Target, a nucleotidyltransferase domain-containing protein from Gammaproteobacteria: MTQQEIIQQLKSLAANAPELVVMWLYGSRARNTAHPKSDYDLAVAFDKPLQDVLDNRLRPEVLAIKWQEMLDVDISILDINIAPLPIAMVVVEDDTPLYGRDTVRRYKEEQRIMSMWELDYQYGRQQNA

Starting nanobody, numbered sequentially along its chain: QVQLQESGGGLVQPGGSLRLSCAASGSISGFLLLGWYRQAPGKQRELVAAILLNGRPAYADSVKGRFTISRDNAKNTVYLQMNSLKPEDTAVYYCTALEREDDETYWGQGTQVTVSS

Co-folded model of the target and the binder:
């Protein structure tokens, strides 16, 4: 499959996953610097966190394994609400949403990440100046 | 439909070890996740260990370094090796499996682990 065909399949899979409300592409595939065997790096927003801490941590990884088996390409998925801030900021900077059934949720997550990044950056400069 | 049956629970002193087994009635090689929940009296179930389809294990922070999950696909069995057991590990332990195709989760009936001096 071509990259465009894979991306169409990923959009379809996200649309058929009722717990997903937003999905972004990031990394080399979003920046068009990928080689043929590069991962598809995805970030997602789920509608609700799971109550169990370990379940919640594993949910994106389980989903990635499922989709990797279906599409036969390397896939990684992170949950935007638990991702480390530097990685979450890459997702925002790459600005490549693939799927969204809740535009308000996408805006809220992107604003949250940008606000936290700006605060962390200002604090770090004050501490290390 | 797959049935799961746990064994290996029991009474053990603090610092001791137990090995739990979960025998499946069918192939486990296709499950997205195989794992162990536990539930202490009056508490919610918590996932303590899981092994994913790609073979990667994951652990709750409370058991990391003490528990080891593994699987034997030829025997359709998942194991939980529990070392350095503490009274806080006292619970009913349930085997769980998440099926790839239907997203169905299967549960065993549970095995009691009691850590008491």
């Amino acid at each position: 499959m071509t990259q465009q065909e894979i991306i169409q399949q990923l959009k379809s899979l996200a649309a058929n996953a009722p717990e997903l409300v937003v999905m972004w592409l990031y990394g080399s595939r979003a920046r068009n610097t990928a080689h043929p065997k590069s991962d598809y790096d995805l970030a997602v927003a789920f509608d609700k966190p799971l109550q169990d801490v370990l379940d919640n941590r594993l949910r994106p990884e389980v989903l990635a394994i499922k989709w990797q088996e279906m599409l036969d390409v390397d896939i990684s998925i992170l949950d935007i609400n638990i991702a480390p801030l530097p990685i979450a900021m890459v997702v925002v900077e790459d600005d490549t949403p693939l799927y969204g059934r809740d535009t308000v949720r996408r805006y809220k997550e992107e604003q949250r990440i940008m606000s936290m990044w700006e605060l962390d950056y200002q604090y770090g400069r004050q501490q290390n100046a | 439909q797959v049935q799961l049956q746990e064994s290996g629970g029991g009474l053990v002193q603090p610092g001791g070890s137990l090995r739990l087994s979960c025998a499946a009635s069918g192939s486990i090689s296709g499950f997205l996740l195989l794992g162990w929940y536990r539930q202490a009296p009056g508490k919610q179930r918590e996932l303590v260990a899981a092994i994913l389809l790609n073979g990667r294990p994951a652990y709750a922070d409370s058991v990391k370094g003490r528990f080891t999950i593994s699987r034997d696909n030829a025997k359709n069995t998942v194991y939980l090796q529990m070392n350095s057991l503490k009274p806080e590990d006292t619970a009913v332990y349930y085997c769980t499996a998440l099926e790839r195709e239907d997203d169905e989760t299967y549960w065993g009936q549970g095995t009691q682990v009691t850590v008491s001096s």

All structures and binding outcomes here are computed predictions, not measurements.

Round 1. What does Leu32→Ile/Arg100→Phe/Asp102→Thr do to the binder? In CDR1, Leu32 rests against target Val62 and Lys66. In CDR3, Arg100 forms a salt bridge with target Glu69, while Asp102 makes no lasting contact.

Result: The combination is predicted to boost binding and becomes the baseline. Ile32 adds target Ile65, from which binder Asn54 loosens, and Phe100 lies against target Lys66, Glu69 and Met70. Broader nonpolar contact may outweigh the lost salt bridge.

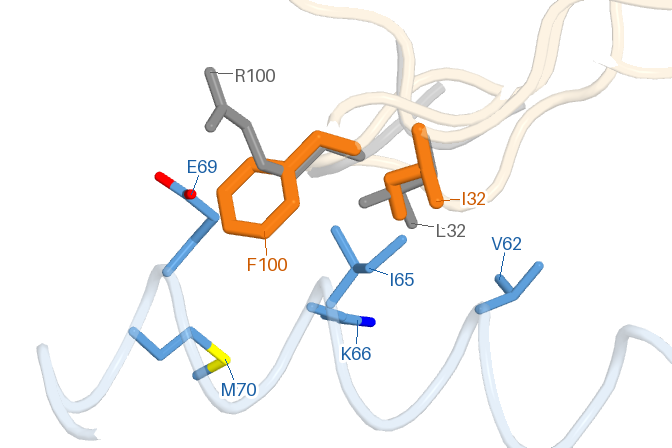
Leu32→Ile/Arg100→Phe, with old side chains gray, new ones orange, and target Val62, Ile65, Lys66, Glu69 and Met70 blue. Throughout, dashed lines are the polar contacts of just the one model drawn; the text follows the consensus of the predictions, so the two can differ.

Round 2. How does Ile32→Val/Ala58→Leu/Tyr59→Trp fare? Ile32 touches target Val62, Ile65 and Lys66. In CDR2, Ala58 meets target Leu58, and Tyr59 has a backbone hydrogen bond with target Arg57.

Result: It ranks far lower, with no reliable binding position. Leucine may be too large for the alanine's space.

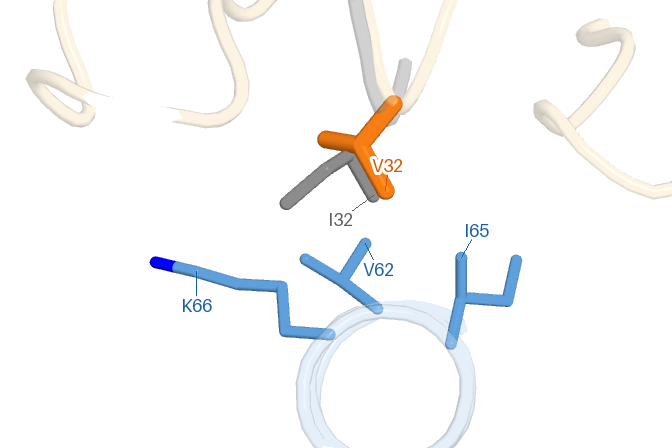
Ile32→Val beside target Val62, Ile65 and Lys66.

Round 3. What follows from Leu53→Asp/Asn54→Ile/Phe100→Tyr? In CDR2, Leu53 contacts target Ile65 and Glu69, and Asn54 grazes Glu61 and Ile65. Phe100 covers target Lys66, Glu69 and Met70.

Result: Predicted binding diminishes sharply, and the complex is uncertain. Aspartate may be repelled by target Glu69.

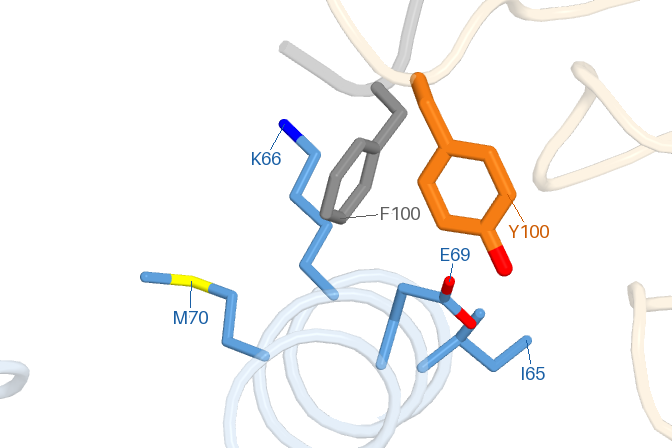
Phe100→Tyr near target Lys66, Glu69 and Met70.

Round 4. What about Ile32→Gln/Leu33→Val in CDR1? Ile32 sits against target Val62, Ile65 and Lys66, while Leu33 only brushes target Leu58 and Val62.

Result: The pair greatly underperforms in silico and cannot be placed reliably. Polar glutamine probably suits this greasy patch poorly.

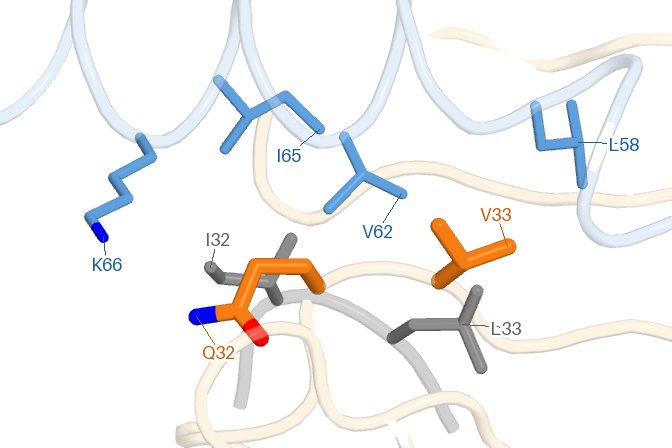
Ile32→Gln/Leu33→Val with target Leu58, Val62, Ile65 and Lys66.

Round 5. Where does Leu53→Trp/Asn54→Gly/Tyr59→Lys rank? Leu53 meets target Ile65 and Glu69, Asn54 skims target Glu61 and Ile65, and Tyr59 shares a backbone hydrogen bond with target Arg57.

Result: It ranks lower than the baseline. Trp53 and Lys59 preserve the earlier contacts, and Gly54 loses only faint ones, so the contacts do not readily explain the drop.

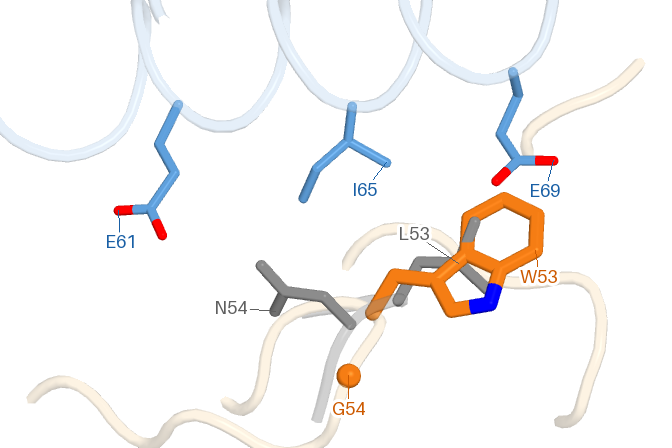
Leu53→Trp/Asn54→Gly beside target Glu61, Ile65 and Glu69.

Round 6. What is the effect of Leu52→Ala/Asp103→Glu? Leu52 in CDR2 leans on target Glu61 and Ile65, and Asp103 in CDR3 forms a salt bridge with target Lys66.

Result: These mutations are predicted to be very damaging, leaving no trustworthy complex. Alanine likely leaves a gap, and glutamate, though still negative, may overreach.

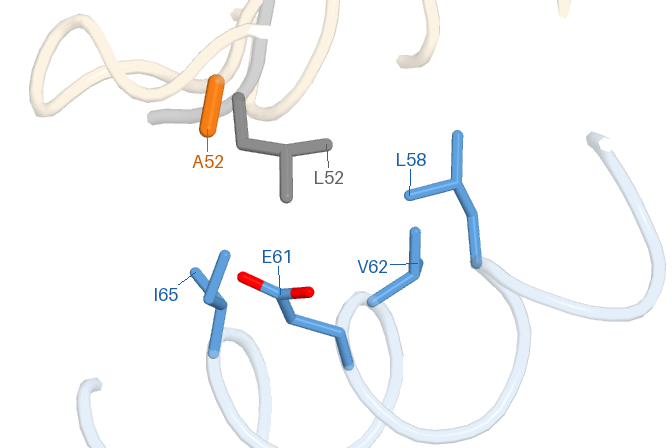
Leu52→Ala overlaid on the earlier pose, with target Leu58, Glu61, Val62 and Ile65.

Round 7. How does Phe31→Met/Pro57→Arg/Phe100→Met compare? Neither Phe31 in CDR1 nor Pro57 in CDR2 consistently touches the target, whereas Phe100 meets its Lys66, Glu69 and Met70.

Result: This design outperforms the baseline in silico and replaces it. Met100 keeps target Lys66 and Glu69 but loses Met70, and binder Met31 and Arg57 make no steady contact. Binder Asn54 and Arg56 now settle against target Ile65 and Glu61, respectively, suggesting an indirect benefit through CDR2.

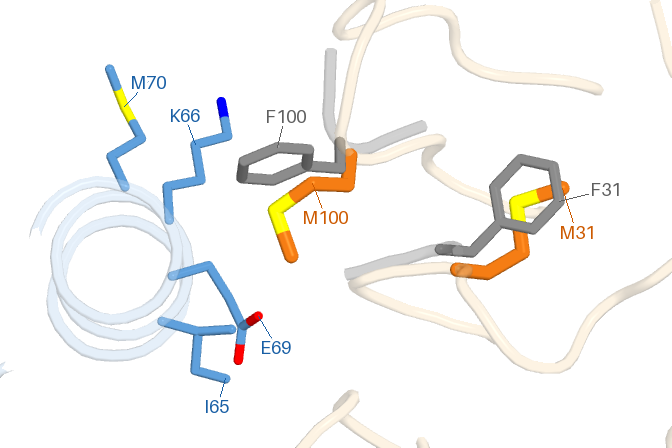
Phe31→Met/Phe100→Met with target Ile65, Lys66, Glu69 and Met70.

Round 8. What happens with Ile32→Leu/Met100→Phe? Ile32 contacts target Val62, Ile65 and Lys66, and Met100 contacts target Lys66 and Glu69.

Result: The pair is predicted to be advantageous and is carried forward. Leu32 gives up target Ile65, while Phe100 regains target Met70 and adds a backbone hydrogen bond with Lys66. Binder Leu52 also reaches target Leu58, so the whole interface may fit more closely.

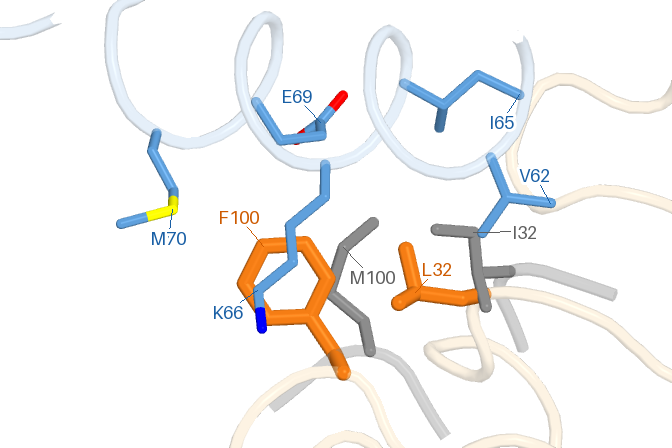
Ile32→Leu/Met100→Phe beside target Val62, Ile65, Lys66, Glu69 and Met70.

Round 9. What does Leu53→Asn/Ala58→Asp/Asp103→Thr do? Leu53 touches target Ile65 and Glu69, Ala58 faces target Leu58, and Asp103 pairs with target Lys66.

Result: The variant ranks much lower, with no dependable placement. Likely costs are polar groups against hydrophobic surface and the loss of a salt bridge.

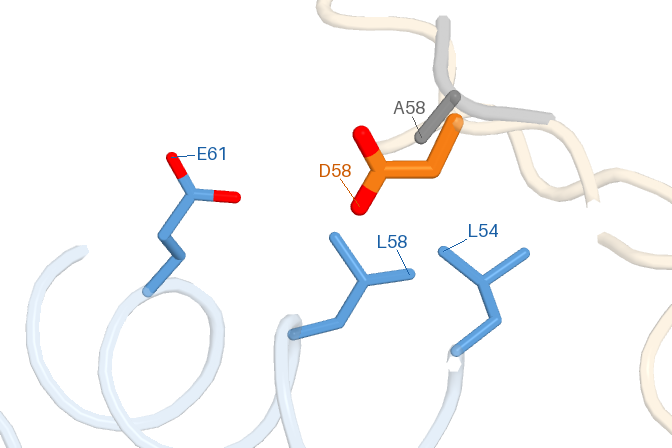
Ala58→Asp overlaid on the earlier pose, near target Leu54, Leu58 and Glu61.

Round 10. How does Leu53→Phe/Arg56→Pro/Phe100→Trp perform? Leu53 meets target Ile65 and Glu69, Arg56 forms a salt bridge with target Glu61, and Phe100 spans target Lys66, Glu69 and Met70.

Result: It underperforms by a wide margin in silico, and its contacts are unresolved. Proline removes the charge and may distort CDR2, while the larger rings may crowd the target helix.

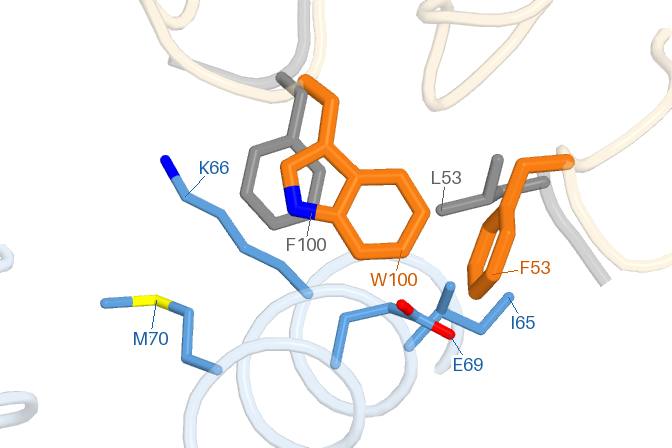
Leu53→Phe/Phe100→Trp overlaid on the earlier pose, with target Ile65, Lys66, Glu69 and Met70.

Round 11. What comes of Leu32→Phe/Leu52→Tyr/Leu53→Ile? Leu32 touches target Val62 and Lys66; Leu52, target Leu58, Glu61 and Ile65; and Leu53, target Ile65 and Glu69.

Result: Binding is predicted to diminish greatly, and no clear arrangement emerges. Shape may matter as much as hydrophobicity at these leucines.

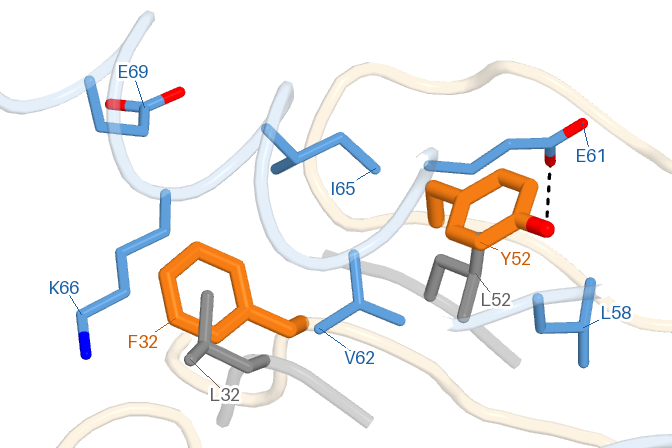
Leu32→Phe/Leu52→Tyr near target Leu58, Glu61, Val62, Ile65 and Lys66.

Round 12. Where does Asn54→Met/Asp103→Trp land? Asn54 rests on target Ile65, and Asp103 pairs with target Lys66.

Result: It ranks far below the baseline, without a credible complex. Tryptophan cannot replace the charge pairing, which may explain the fall.

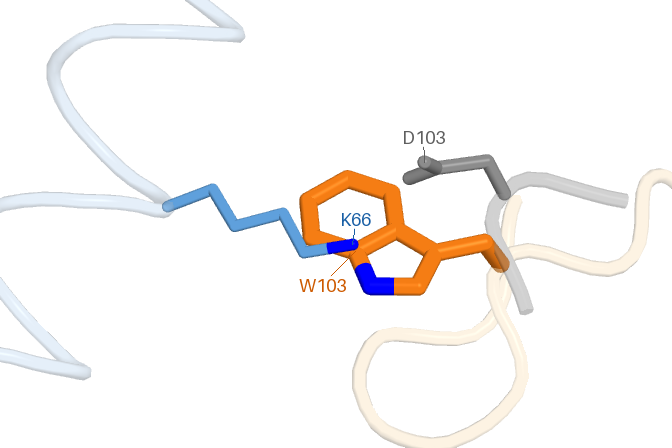
Asp103→Trp overlaid on the earlier pose, beside target Lys66.

Round 13. What about Asn54→His/Arg56→Pro/Phe100→Gly? Asn54 touches target Ile65, Arg56 pairs with target Glu61, and Phe100 covers target Lys66, Glu69 and Met70.

Result: The set is predicted to be severely damaging, and its placement is uncertain. Losing both a ring and a salt bridge probably removes too much support.

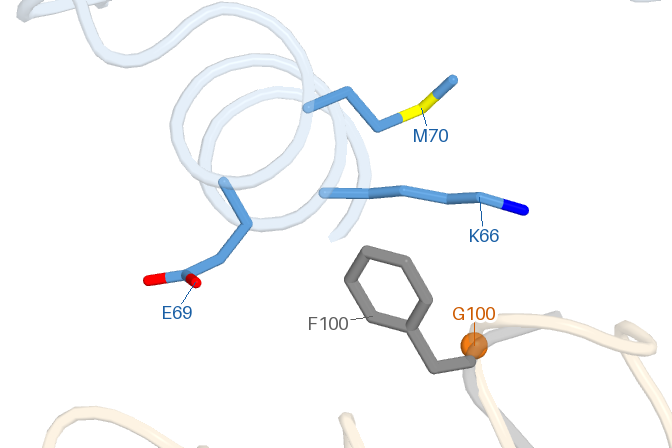
Phe100→Gly overlaid on the earlier pose, with target Lys66, Glu69 and Met70.

Round 14. How does Leu33→Phe/Leu53→Gln/Asp103→Gln fare? Leu33 grazes target Leu58 and Val62, Leu53 contacts target Ile65 and Glu69, and Asp103 pairs with target Lys66.

Result: In silico it underperforms heavily, finding no convincing fit. The glutamines plausibly sacrifice nonpolar contact at position 53 and charge attraction at 103.

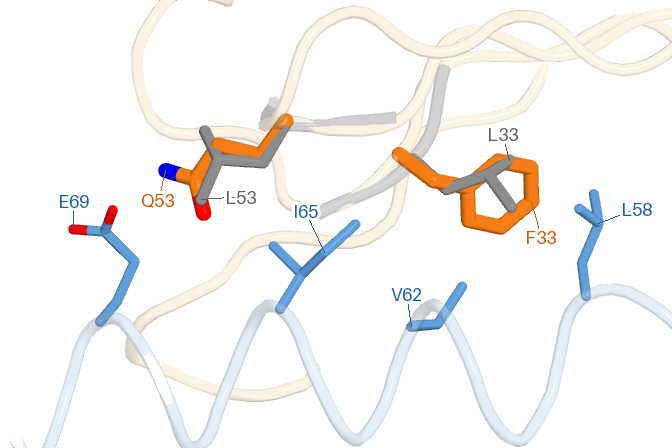
Leu33→Phe/Leu53→Gln overlaid on the earlier pose, near target Leu58, Val62, Ile65 and Glu69.

Round 15. What follows from Leu32→Ile/Leu52→Phe/Phe100→Ile? Leu32 meets target Val62 and Lys66; Leu52, target Leu58, Glu61 and Ile65; and Phe100, target Lys66, Glu69 and Met70.

Result: The design ranks much lower and lacks a reliable pose. Ile32 was accommodated earlier, so suspicion falls on the ring added at 52 or the one removed at 100.

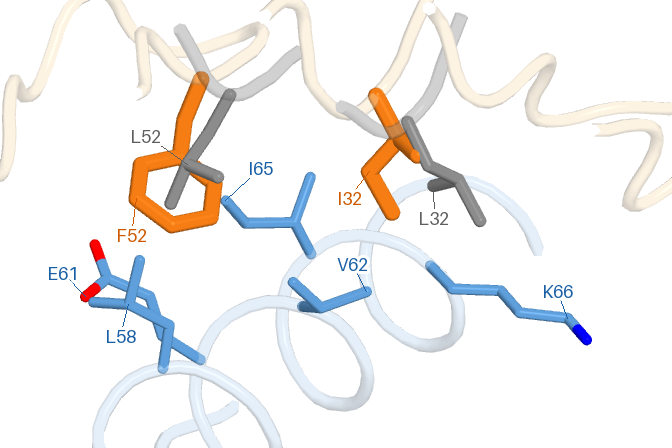
Leu32→Ile/Leu52→Phe beside target Leu58, Glu61, Val62, Ile65 and Lys66.

Round 16. What is the effect of Leu52→Gly/Ala58→Gly/Tyr59→Arg? Leu52 lies against target Leu58, Glu61 and Ile65, Ala58 meets target Leu58, and Tyr59 now only brushes target Leu54 and Arg57.

Result: The mutations are predicted to diminish binding steeply, with no well-defined complex. The glycines likely strip away nonpolar contact and loosen CDR2.

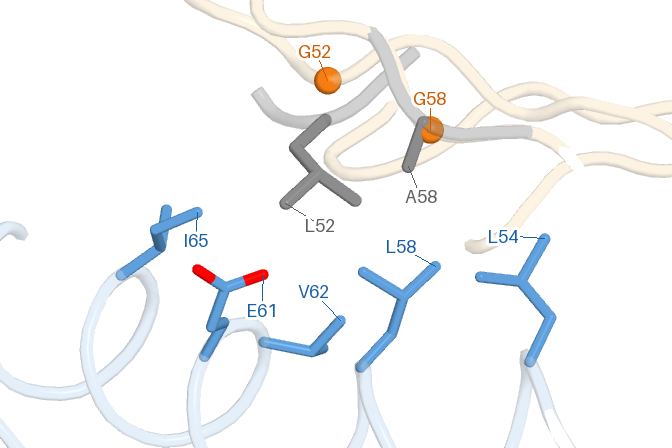
Leu52→Gly/Ala58→Gly overlaid on the earlier pose, with target Leu54, Leu58, Glu61, Val62 and Ile65.

The best design, from round 8, carries Phe31→Met/Pro57→Arg/Arg100→Phe/Asp102→Thr and ranks far higher than the start, with a confidently predicted interface: QVQLQESGGGLVQPGGSLRLSCAASGSISGMLLLGWYRQAPGKQRELVAAILLNGRRAYADSVKGRFTISRDNAKNTVYLQMNSLKPEDTAVYYCTALEFETDETYWGQGTQVTVSS

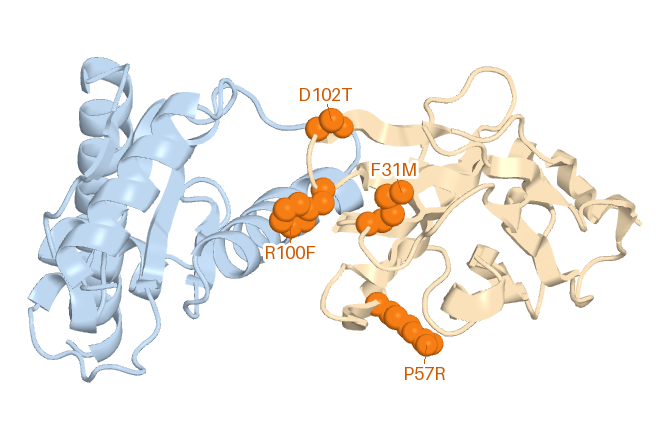
The final complex, with the target pale blue, the binder pale orange and side chains that differ from the start as orange spheres.

The predictions favor a binder that covers the target's helical strip of Leu58, Val62 and Ile65 with modest aliphatic side chains: leucines at 32, 52 and 53, and alanine at 58. Binder Phe100 extends that cover to target Met70. Around it, charges are matched, with binder Arg56, Asp61 and Asp103 pairing with target Glu61, Arg57 and Lys66, respectively. The binder's framework Tyr37 and Leu47, never mutated, add hydrogen bonds to target Asp55 and Asp52.

The predictions disfavor designs that shrink or enlarge binder Leu52 or Ala58, put polar groups at 32 or 53, place proline at 56, or replace Asp103. Because every round combines mutations, each of these preferences remains an inference.